The target was a DUF1273 domain-containing protein from Eubacteriales.

Target sequence: MKMTEKRACCFTGHRVLPKDKENILQEKLEAMIETLIEKGVTMFNCGGARGFDTVAALTVIKLRRKHEHIRLHLEIPCLNQTKGWSDEDIHKYNFVMQNSDTMKTKLAGYETGCMHERNRALVDGSDLCIAFLTKNSGGTFYTVNYAKEKKLEIINLAELI

Starting minibinder sequence: DLERYRIIFDVRWNALLQKAERYNELRRSGRATEEDEEELERAQREVVRAGRELRRRIEEASQ

Predicted complex (target, then binder):
């Protein structure tokens, strides 16, 4: 049997989200994750960054209350990732960390290339990628291109809002 | 008694940070071993376990 189920989904998106579209983005993301759960996705891989990463992680945590079998994995570029973040953003990060099922990092602090390595690890561990990409440059753009190279199914929510 | 579980999580987080700092130093000097990496991975699992326990106790307190 060659019906390999797509079991893992990663997220990649911008750190700043359009304020006038935050509600519709969250609604579309929740609906998409729900659809993927119904199709057999069980693992959700997230980078722990602000913006889209946080929205995605919080949405998975919310849906896990209804779908107790799904898992949240955090791929963290370095343990001091929150350096310079607001108290509100640090609180959200800690909440996400405390509600994760697994986490991985090898770095205590930032080193050149660690964000890139983290982004490649997210893609390498996944069968699907839900993106929020509105630019043709930057980290999200390069992560989506890497996902395309690896033949992941890619859903860009920016095209649906 | 949630404070006890918050302290345990913080202790495990700080232990992970110390292990990661040590591992990074060893890796940069070419002295890191598989045992050093396993210790780091164990510390990661301990953080996750402490977080899960804290989350469980918070849920119980909200009942």
């Amino acid at each position: 049997m060659k019906m390999t189920e797509k079991r893992a989904c990663c997220f990649t998106g911008h750190r700043v989200l359009p304020k006038d579209k935050e509600n519709i983005l969250q609604e579309k993301l929740e609906a998409m994750i729900e659809t993927l759960i119904e199709k057999g996705v069980t693992m959700f891989n997230c980078g722990g960054a602000r913006g889209f990463d946080t929205v995605a992680a919080l949405t998975v945590i919310k849906l896990r209350r209804k779908h107790e079998h799904i898992r949240l994995h955090l791929e963290i570029p370095c343990l001091n990732q929150t350096k310079g973040w607001s108290d509100e953003d640090i609180h959200k990060y800690n909440f996400v960390m405390q509600n994760s099922d697994t986490m991985k990092t090898k770095l205590a602090g930032y080193e050149t290339g660690c964000m890139h390595e983290r982004n490649r690890a997210l893609v390498d561990g996944s069968d699907l990628c839900i993106a929020f990409l509105t630019k043709n440059s930057g980290g999200t753009f390069y992560t989506v291109n890497y996902a395309k190279e690896k033949k992941l199914e890619i859903i860009n929510l920016a095209e649906l809002i | 008694d949630l404070e006890r579980y918050r302290i345990i999580f913080d202790v495990r987080w700080n232990a992970l940070l110390q292990k990661a700092e040590r591992y990074n130093e060893l890796r940069r000097s070419g002295r890191a071993t598989e045992e050093d990496e396993e210790e780091l991975e164990r510390a990661q699992r301990e953080v996750v376990r402490a977080g899960r326990e804290l989350r469980r106790r918070i849920e119980e307190a909200s009942q």

All structures and changes in binding described here were predicted by computer, not measured at the bench.

## Trial 1: R28Q and E59D

Arg28, in the binder's first helix, formed a salt bridge with target Glu111, while Glu59, in its second, only grazed target Arg65. The predicted effect of R28Q and E59D on affinity was strongly detrimental. The variant could not be placed reliably on the target. Losing the positive charge facing Glu111 was a plausible cause, although the changes were not separated.

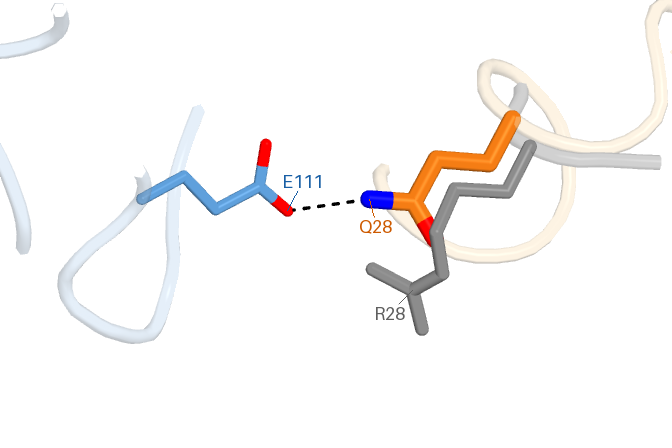
R28Q beside target Glu111, with the old side chain in gray, the new one in orange and the target in blue. In every panel, a dashed line is a polar contact in that particular model; the text follows the consensus of the predictions, so the two can differ.

## Trial 2: L16F

Binder Leu16, in the first helix, rested against target Leu79 and Met103. For the L16F variant, predicted affinity declined sharply. No dependable bound arrangement emerged. Both side chains are hydrophobic, so the trouble probably lay in fitting a larger, rigid ring into leucine's space.

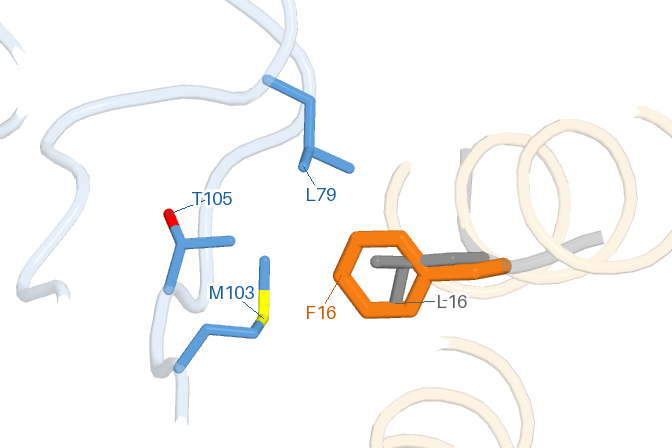
L16F overlaid on the earlier design's pose, with target Leu79, Met103 and Thr105.

## Trial 3: R28I

This change replaced only binder Arg28, the salt-bridge partner of target Glu111. R28I likely made a much poorer binder than the baseline, by prediction. Its position on the target was uncertain. Isoleucine cannot pair with a carboxylate, which suggested that Glu111 needed a positive partner.

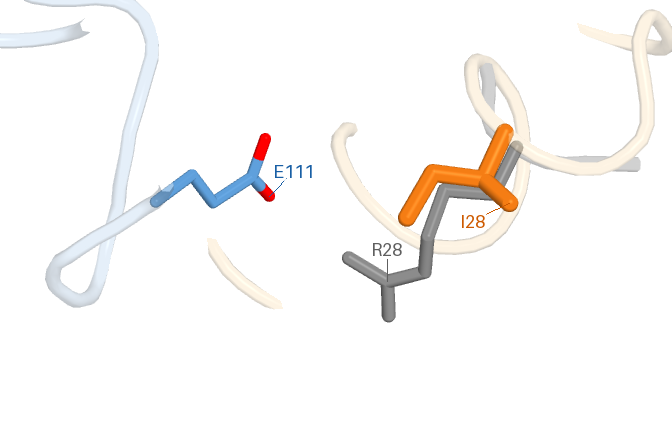
R28I beside target Glu111.

## Trial 4: E21L

Binder Glu21 lay against Ala108 in a target loop. E21L yielded a binder expected to grip the target less firmly than the baseline. With no trustworthy complex to inspect, the cause was unclear, but a nonpolar neighbor was evidently not enough to make leucine a good replacement.

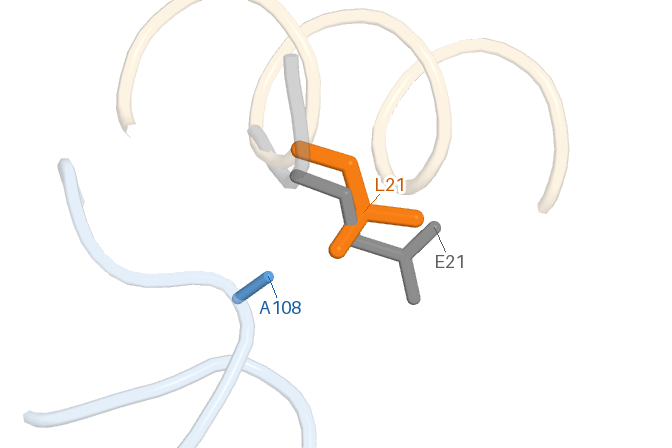
E21L beside target Ala108.

## Trial 5: W13F

Binder Trp13, in the first helix, spanned target Leu79 and Met97. The W13F variant's computed affinity probably sank below the baseline. Phe13 still touched Leu79 but no longer reached Met97, and binder Arg52 lost its salt bridge to target Asp101. The smaller ring seemed to give up hydrophobic contact while offering nothing in return.

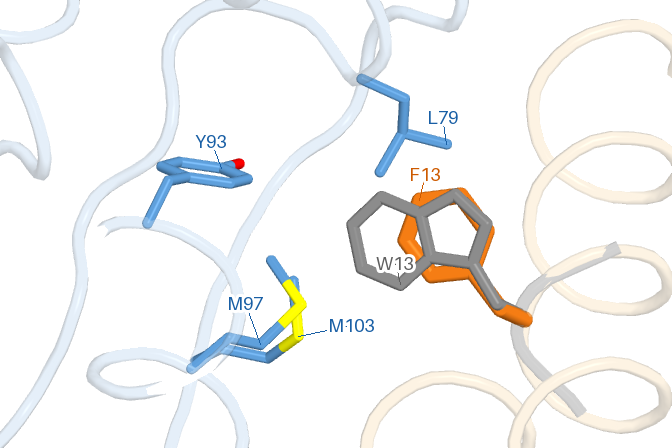
W13F among target Leu79, Tyr93, Met97 and Met103.

## Trial 6: N24R and L54H

Binder Asn24 hydrogen-bonded to the target backbone at Lys106 and Ala108 and leaned on Leu107 between them. Binder Leu54 just brushed target Gln98. For the binder carrying N24R and L54H, modelled association was strongly disfavored relative to the baseline. No clear binding mode was found. Losing asparagine's hydrogen bonds or making position 54 more polar could each have contributed.

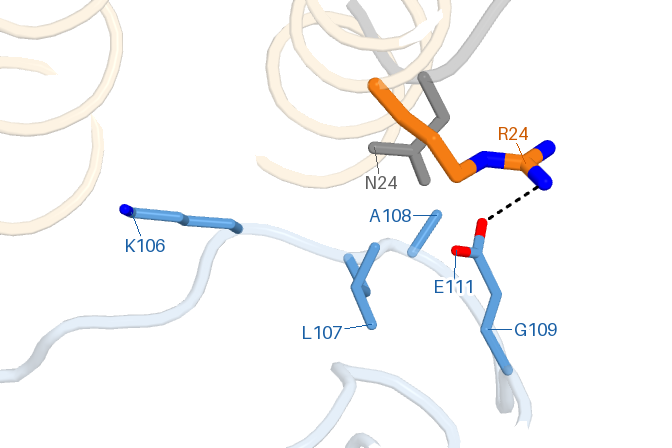
N24R beside target Lys106, Leu107, Ala108, Gly109 and Glu111.

## Trial 7: E41D and Q44E

In the binder's second helix, Glu41 had no lasting target contact, while Gln44 lay against target Met103 and Lys104 and hydrogen-bonded to the backbone of target Thr105. The predicted effect of E41D and Q44E on affinity was beneficial, and both entered the baseline.

Asp41 and Glu44 each formed a salt bridge with Lys104, and Glu44 kept the contacts of the similarly shaped glutamine. Acids about a helical turn apart can share a lysine, and this pairing apparently outweighed the loss of the bridge from binder Arg52 to target Asp101. Neither change could be credited alone.

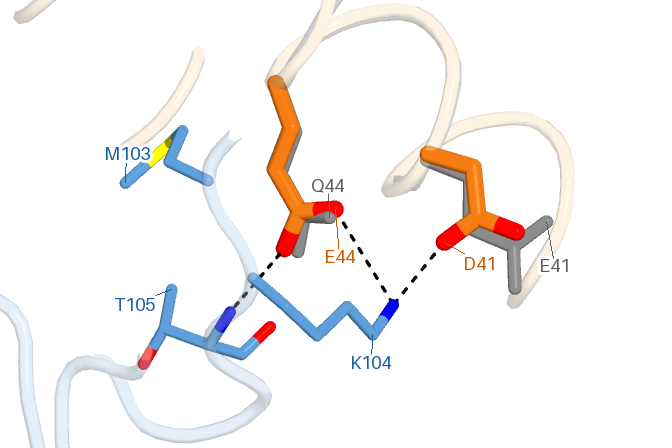
Q44E and E41D with target Met103, Lys104 and Thr105.

## Trial 8: W13L, L17V, E44F and E59L

Binder Trp13 touched target Leu79 and Met97, binder Leu17 touched target Leu79 and Ala108, and binder Glu44 held target Met103 through Thr105. Binder Glu59 had no regular partner. For the variant with W13L, L17V, E44F and E59L, predicted affinity fell steeply. Its docking was unresolved. Smaller side chains around Leu79 and a lost charge beside target Lys104 were both plausible causes.

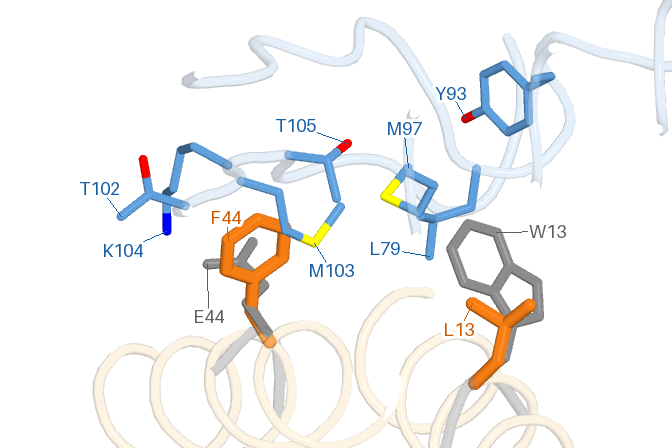
E44F and W13L overlaid on the earlier pose, near target Leu79, Met97, Met103 and Lys104.

## Trial 9: D10N and E37F

Binder Asp10 made no consistent contact, whereas binder Glu37 lay along target Lys106 and formed a salt bridge with it. D10N and E37F were predicted to make a far poorer binder than the baseline. No credible complex resulted. Both changes removed negative charge, which may have mattered for a binder facing target Lys104 and Lys106.

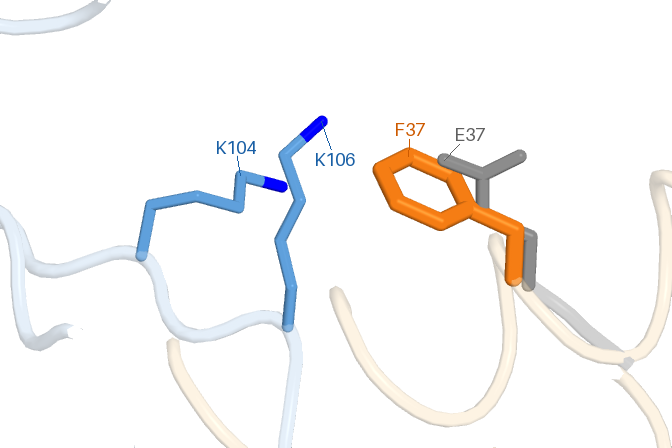
E37F near target Lys104 and Lys106.

## Trial 10: I8E

Ile8, early in the binder's first helix, had no sustained contact with the target. I8E yielded a binder expected to grip more firmly than the baseline, and the change was carried forward.

Glu8 did not engage the target either. Elsewhere, binder Arg52 regained its salt bridge to target Asp101, and binder Glu37 lost its bridge to target Lys106. That exchange did not clearly explain the gain.

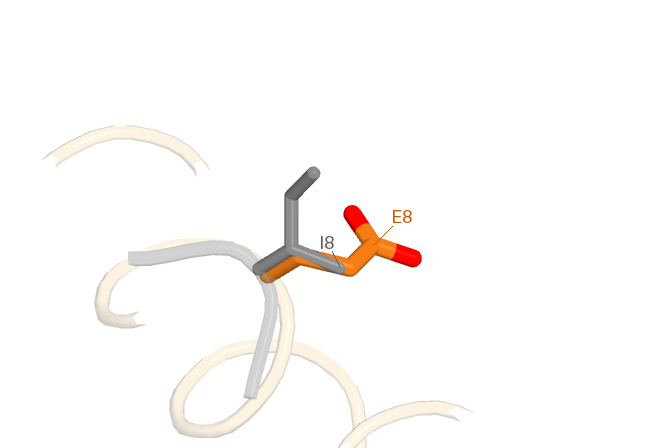
I8E, with no target residue close enough to be drawn.

## Trial 11: L17Y, R27L, E44R and V48F

Binder Leu17 touched target Leu79 and Ala108, and binder Arg27 had no stable partner. On the binder's other helix, Glu44 bridged to target Lys104, and Val48 sat against target Asp101, Thr102 and Met103. With L17Y, R27L, E44R and V48F, computed affinity probably dropped far below the baseline. The bound orientation was uncertain. Arg44 may have repelled Lys104, and Phe48 may have crowded the target strand.

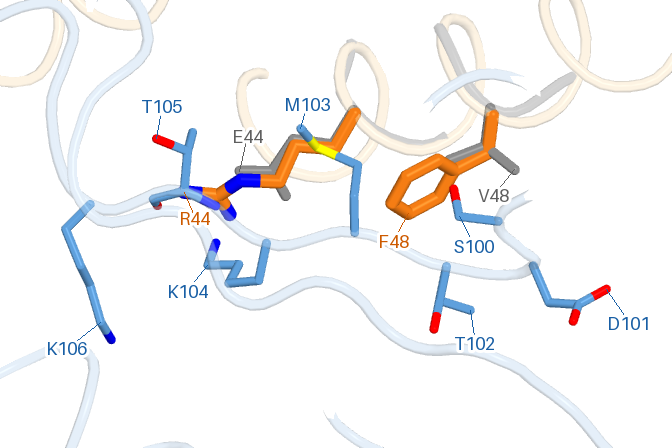
V48F and E44R overlaid on the earlier pose, along target Ser100 through Lys106.

## Trial 12: L17F and N24R

Binder Leu17 rested on target Leu79 and Ala108, while binder Asn24 held the target backbone at Lys106 and Ala108. For the binder carrying L17F and N24R, predicted association was much less favorable than for the baseline.

Phe17 kept leucine's partners. Arg24 lay against target Leu107 and Glu111 and formed a salt bridge with the latter, but the backbone hydrogen bonds were gone. In this setting, the new bridge may not have repaid that loss, or the ring may have fitted less well.

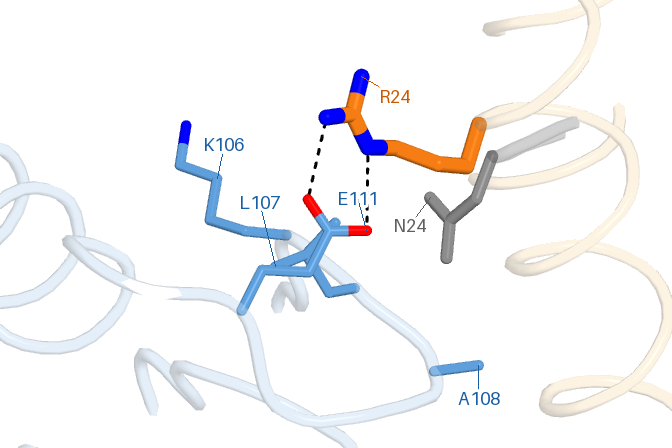
N24R with target Lys106, Leu107, Ala108 and Glu111.

## Trial 13: W13Y, L17F, N24R and D41T

This trial repeated L17F and N24R and added W13Y and D41T. In the baseline, binder Trp13 covered target Leu79 and Met97, and binder Asp41 bridged to target Lys104. The combined effect on predicted affinity was beneficial, and all four changes joined the baseline.

Tyr13 nestled against target Leu79 and Tyr93, hydrogen-bonding to the Leu79 backbone and to Tyr93. Phe17 touched target Leu79 and Ala108, Arg24 touched target Leu107 and bridged to target Glu111, and Thr41 hydrogen-bonded to Lys104. Binder Phe9 and Val47 picked up contact with Met97.

Comparison with trial 12 showed that W13Y and D41T together reversed the outcome, without separating their roles. Tyrosine's hydroxyl offered an attractive explanation, since it can make hydrogen bonds unavailable to the phenylalanine of trial 5.

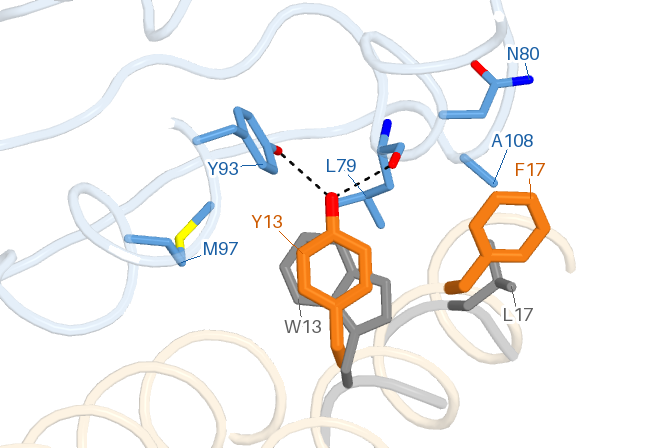
W13Y and L17F among target Leu79, Asn80, Tyr93, Met97 and Ala108.

## Trial 14: F17I, L40H, G51K and R55Y

Binder Phe17 covered target Leu79 and Ala108, binder Leu40 no longer had a regular contact, and binder Gly51 skimmed target Gln98. Binder Arg55 lay across target Phe95, Gln98 and Asn99, hydrogen-bonding to Gln98. For the variant with F17I, L40H, G51K and R55Y, predicted affinity declined greatly. It found no convincing placement. Lysine may have needed more room beside the target helix than glycine had left, and tyrosine may have failed to reproduce arginine's contacts.

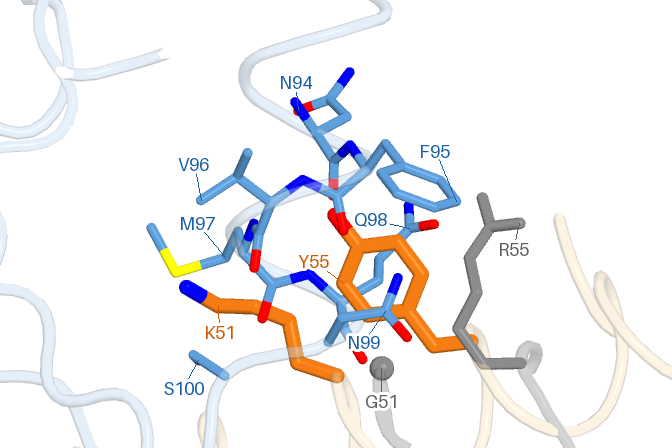
R55Y and G51K overlaid on the earlier pose, beside target Asn94 through Ser100.

## Trial 15: R28K

Binder Arg28 still formed its salt bridge with target Glu111. R28K gave a binder likely on par with the baseline in predicted affinity, and the change was not kept. Lys28 made no persistent target contact. The contrast with trials 1 and 3 could reflect binder Arg24 now supplying a partner for Glu111, lysine preserving the positive charge, or both.

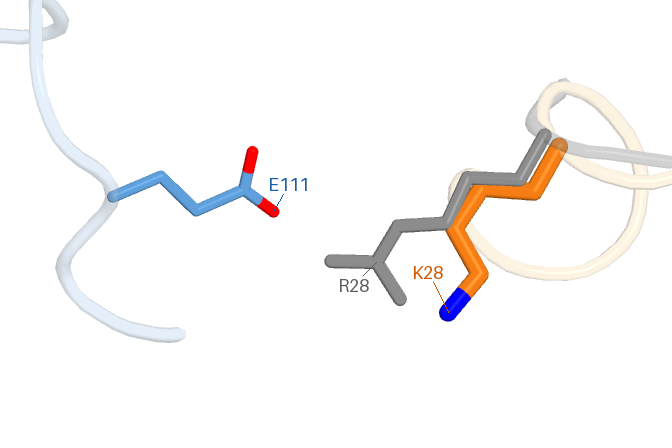
R28K near target Glu111.

## Trial 16: F9R, F17T, L40F and E44K

Binder Phe9 touched target Met97 and Gln98, binder Phe17 touched target Leu79 and Ala108, and binder Glu44 paired with target Lys104. Binder Leu40 had no firm contact. F9R, F17T, L40F and E44K yielded a binder expected to grip far less firmly than the baseline. The complex was too uncertain to read. Likely liabilities included polar replacements for hydrophobic rings and a charge reversal facing Lys104.

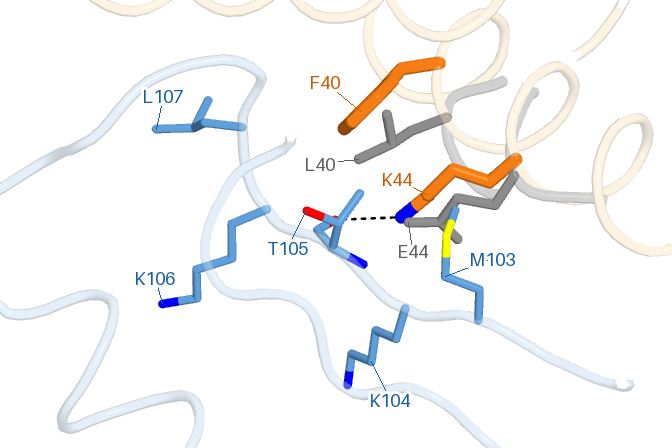
E44K and L40F along target Met103 through Leu107.

## Trial 17: F9R, L16E, L40A and R55Y

Binder Phe9 and Arg55 met the target helix around Gln98, binder Leu16 sat on target Leu79 and Met103, and binder Leu40 lacked a lasting partner. With F9R, L16E, L40A and R55Y, computed affinity probably sank far below the baseline. No reliable fit emerged. Burying a charge is costly, so glutamate against Leu79 and Met103 was one suspect among several.

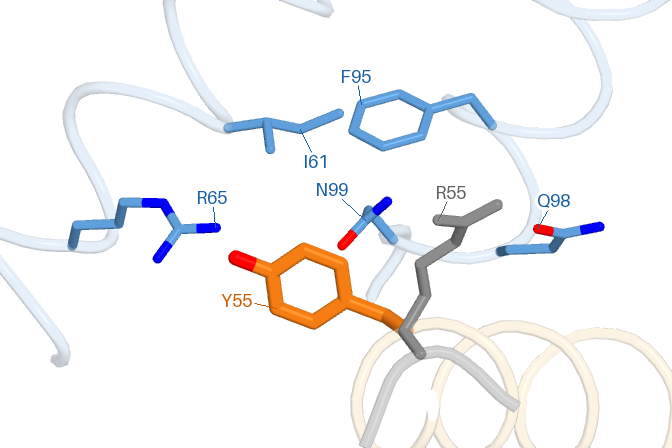
R55Y overlaid on the earlier pose, with target Ile61, Arg65, Phe95, Gln98 and Asn99.

## Trial 18: L16F, E44Q, R52I and R55G

Binder Leu16 touched target Leu79 and Met103. Binder Glu44 and Arg52 bridged to target Lys104 and Asp101, respectively, and binder Arg55 hydrogen-bonded to target Gln98. For the binder carrying L16F, E44Q, R52I and R55G, modelled association was heavily disfavored relative to the baseline. Its contacts could not be assigned. L16F had already fared badly alone, and removing the charged side chains may have compounded the problem.

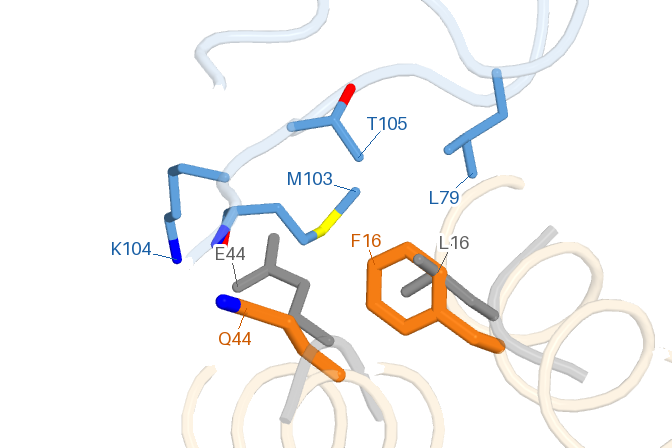
E44Q and L16F overlaid on the earlier pose, with target Leu79, Met103, Lys104 and Thr105.

## Trial 19: E37D, V47T, R52H and L54F

Along the binder's second helix, Glu37 had no consistent contact, Val47 touched target Met97, Arg52 bridged to target Asp101, and Leu54 rested on target Gln98. The predicted effect of E37D, V47T, R52H and L54F on affinity was detrimental, so the baseline stood.

Asp37 remained unengaged and Phe54 still met Gln98, but Thr47 lost Met97, and His52 traded the salt bridge for a hydrogen bond to the backbone of target Ser100. The lost packing and charge pairing were the most apparent explanations.

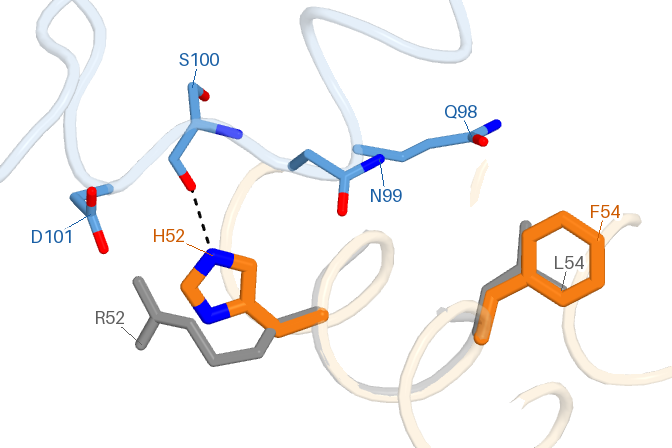
R52H and L54F with target Gln98, Asn99, Ser100 and Asp101.

## The final design and what the target favored

The best design came from trial 13 and was predicted to bind far better than the start. It carried I8E, W13Y, L17F, N24R, E41T (by way of aspartate) and Q44E.

Final sequence: DLERYRIEFDVRYNALFQKAERYRELRRSGRATEEDEEELTRAEREVVRAGRELRRRIEEASQ

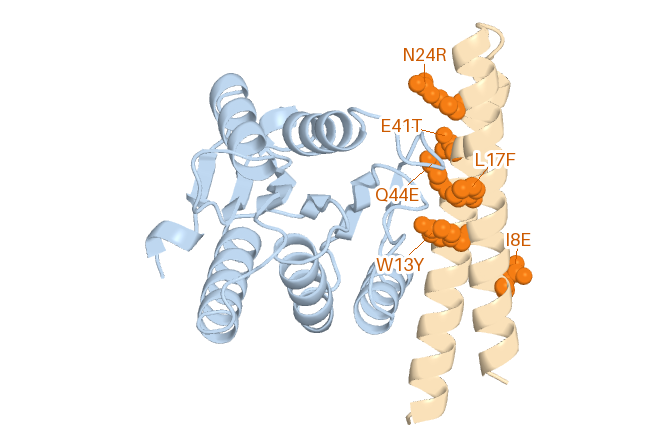
The whole final complex, with the target in pale blue, the binder in pale orange and side chains that differ from the start as orange spheres.

On the binder's first helix, the predictions favored a closely fitted hydrophobic face over target Leu79, Met97, Met103 and Ala108. This meant phenylalanine at 9, leucine at 16, and a ring at 13, where hydrogen-bonding tyrosine served in the best design alongside phenylalanine at 17. Farther along, they favored positive charge facing target Glu111 from positions 24 and 28, although Phe17 and Arg24 succeeded only in company with Tyr13 and Thr41. Glutamate at 8 was preferred for reasons the contacts left open.

On the second helix, they favored glutamate at 44 and a short hydrogen-bond acceptor at 41, both facing target Lys104. Compact valines at 47 and 48 met target Met97 and the strand around target Met103. Binder Arg52 paired with target Asp101, binder Leu54 and Arg55 met target Gln98, and binder Glu59 bridged to target Arg65 in the final model. Support for these positions came from modelled contacts and grouped changes, so their individual worth remained uncertain.

Single changes argued against phenylalanine at binder positions 13 or 16, leucine at 21 and isoleucine at 28. Less directly, the predictions disfavored charges at 9 or 16, smaller side chains at 17, positive or aromatic residues at 44, added bulk at 48 or 51, and the loss of arginine at 52 or 55.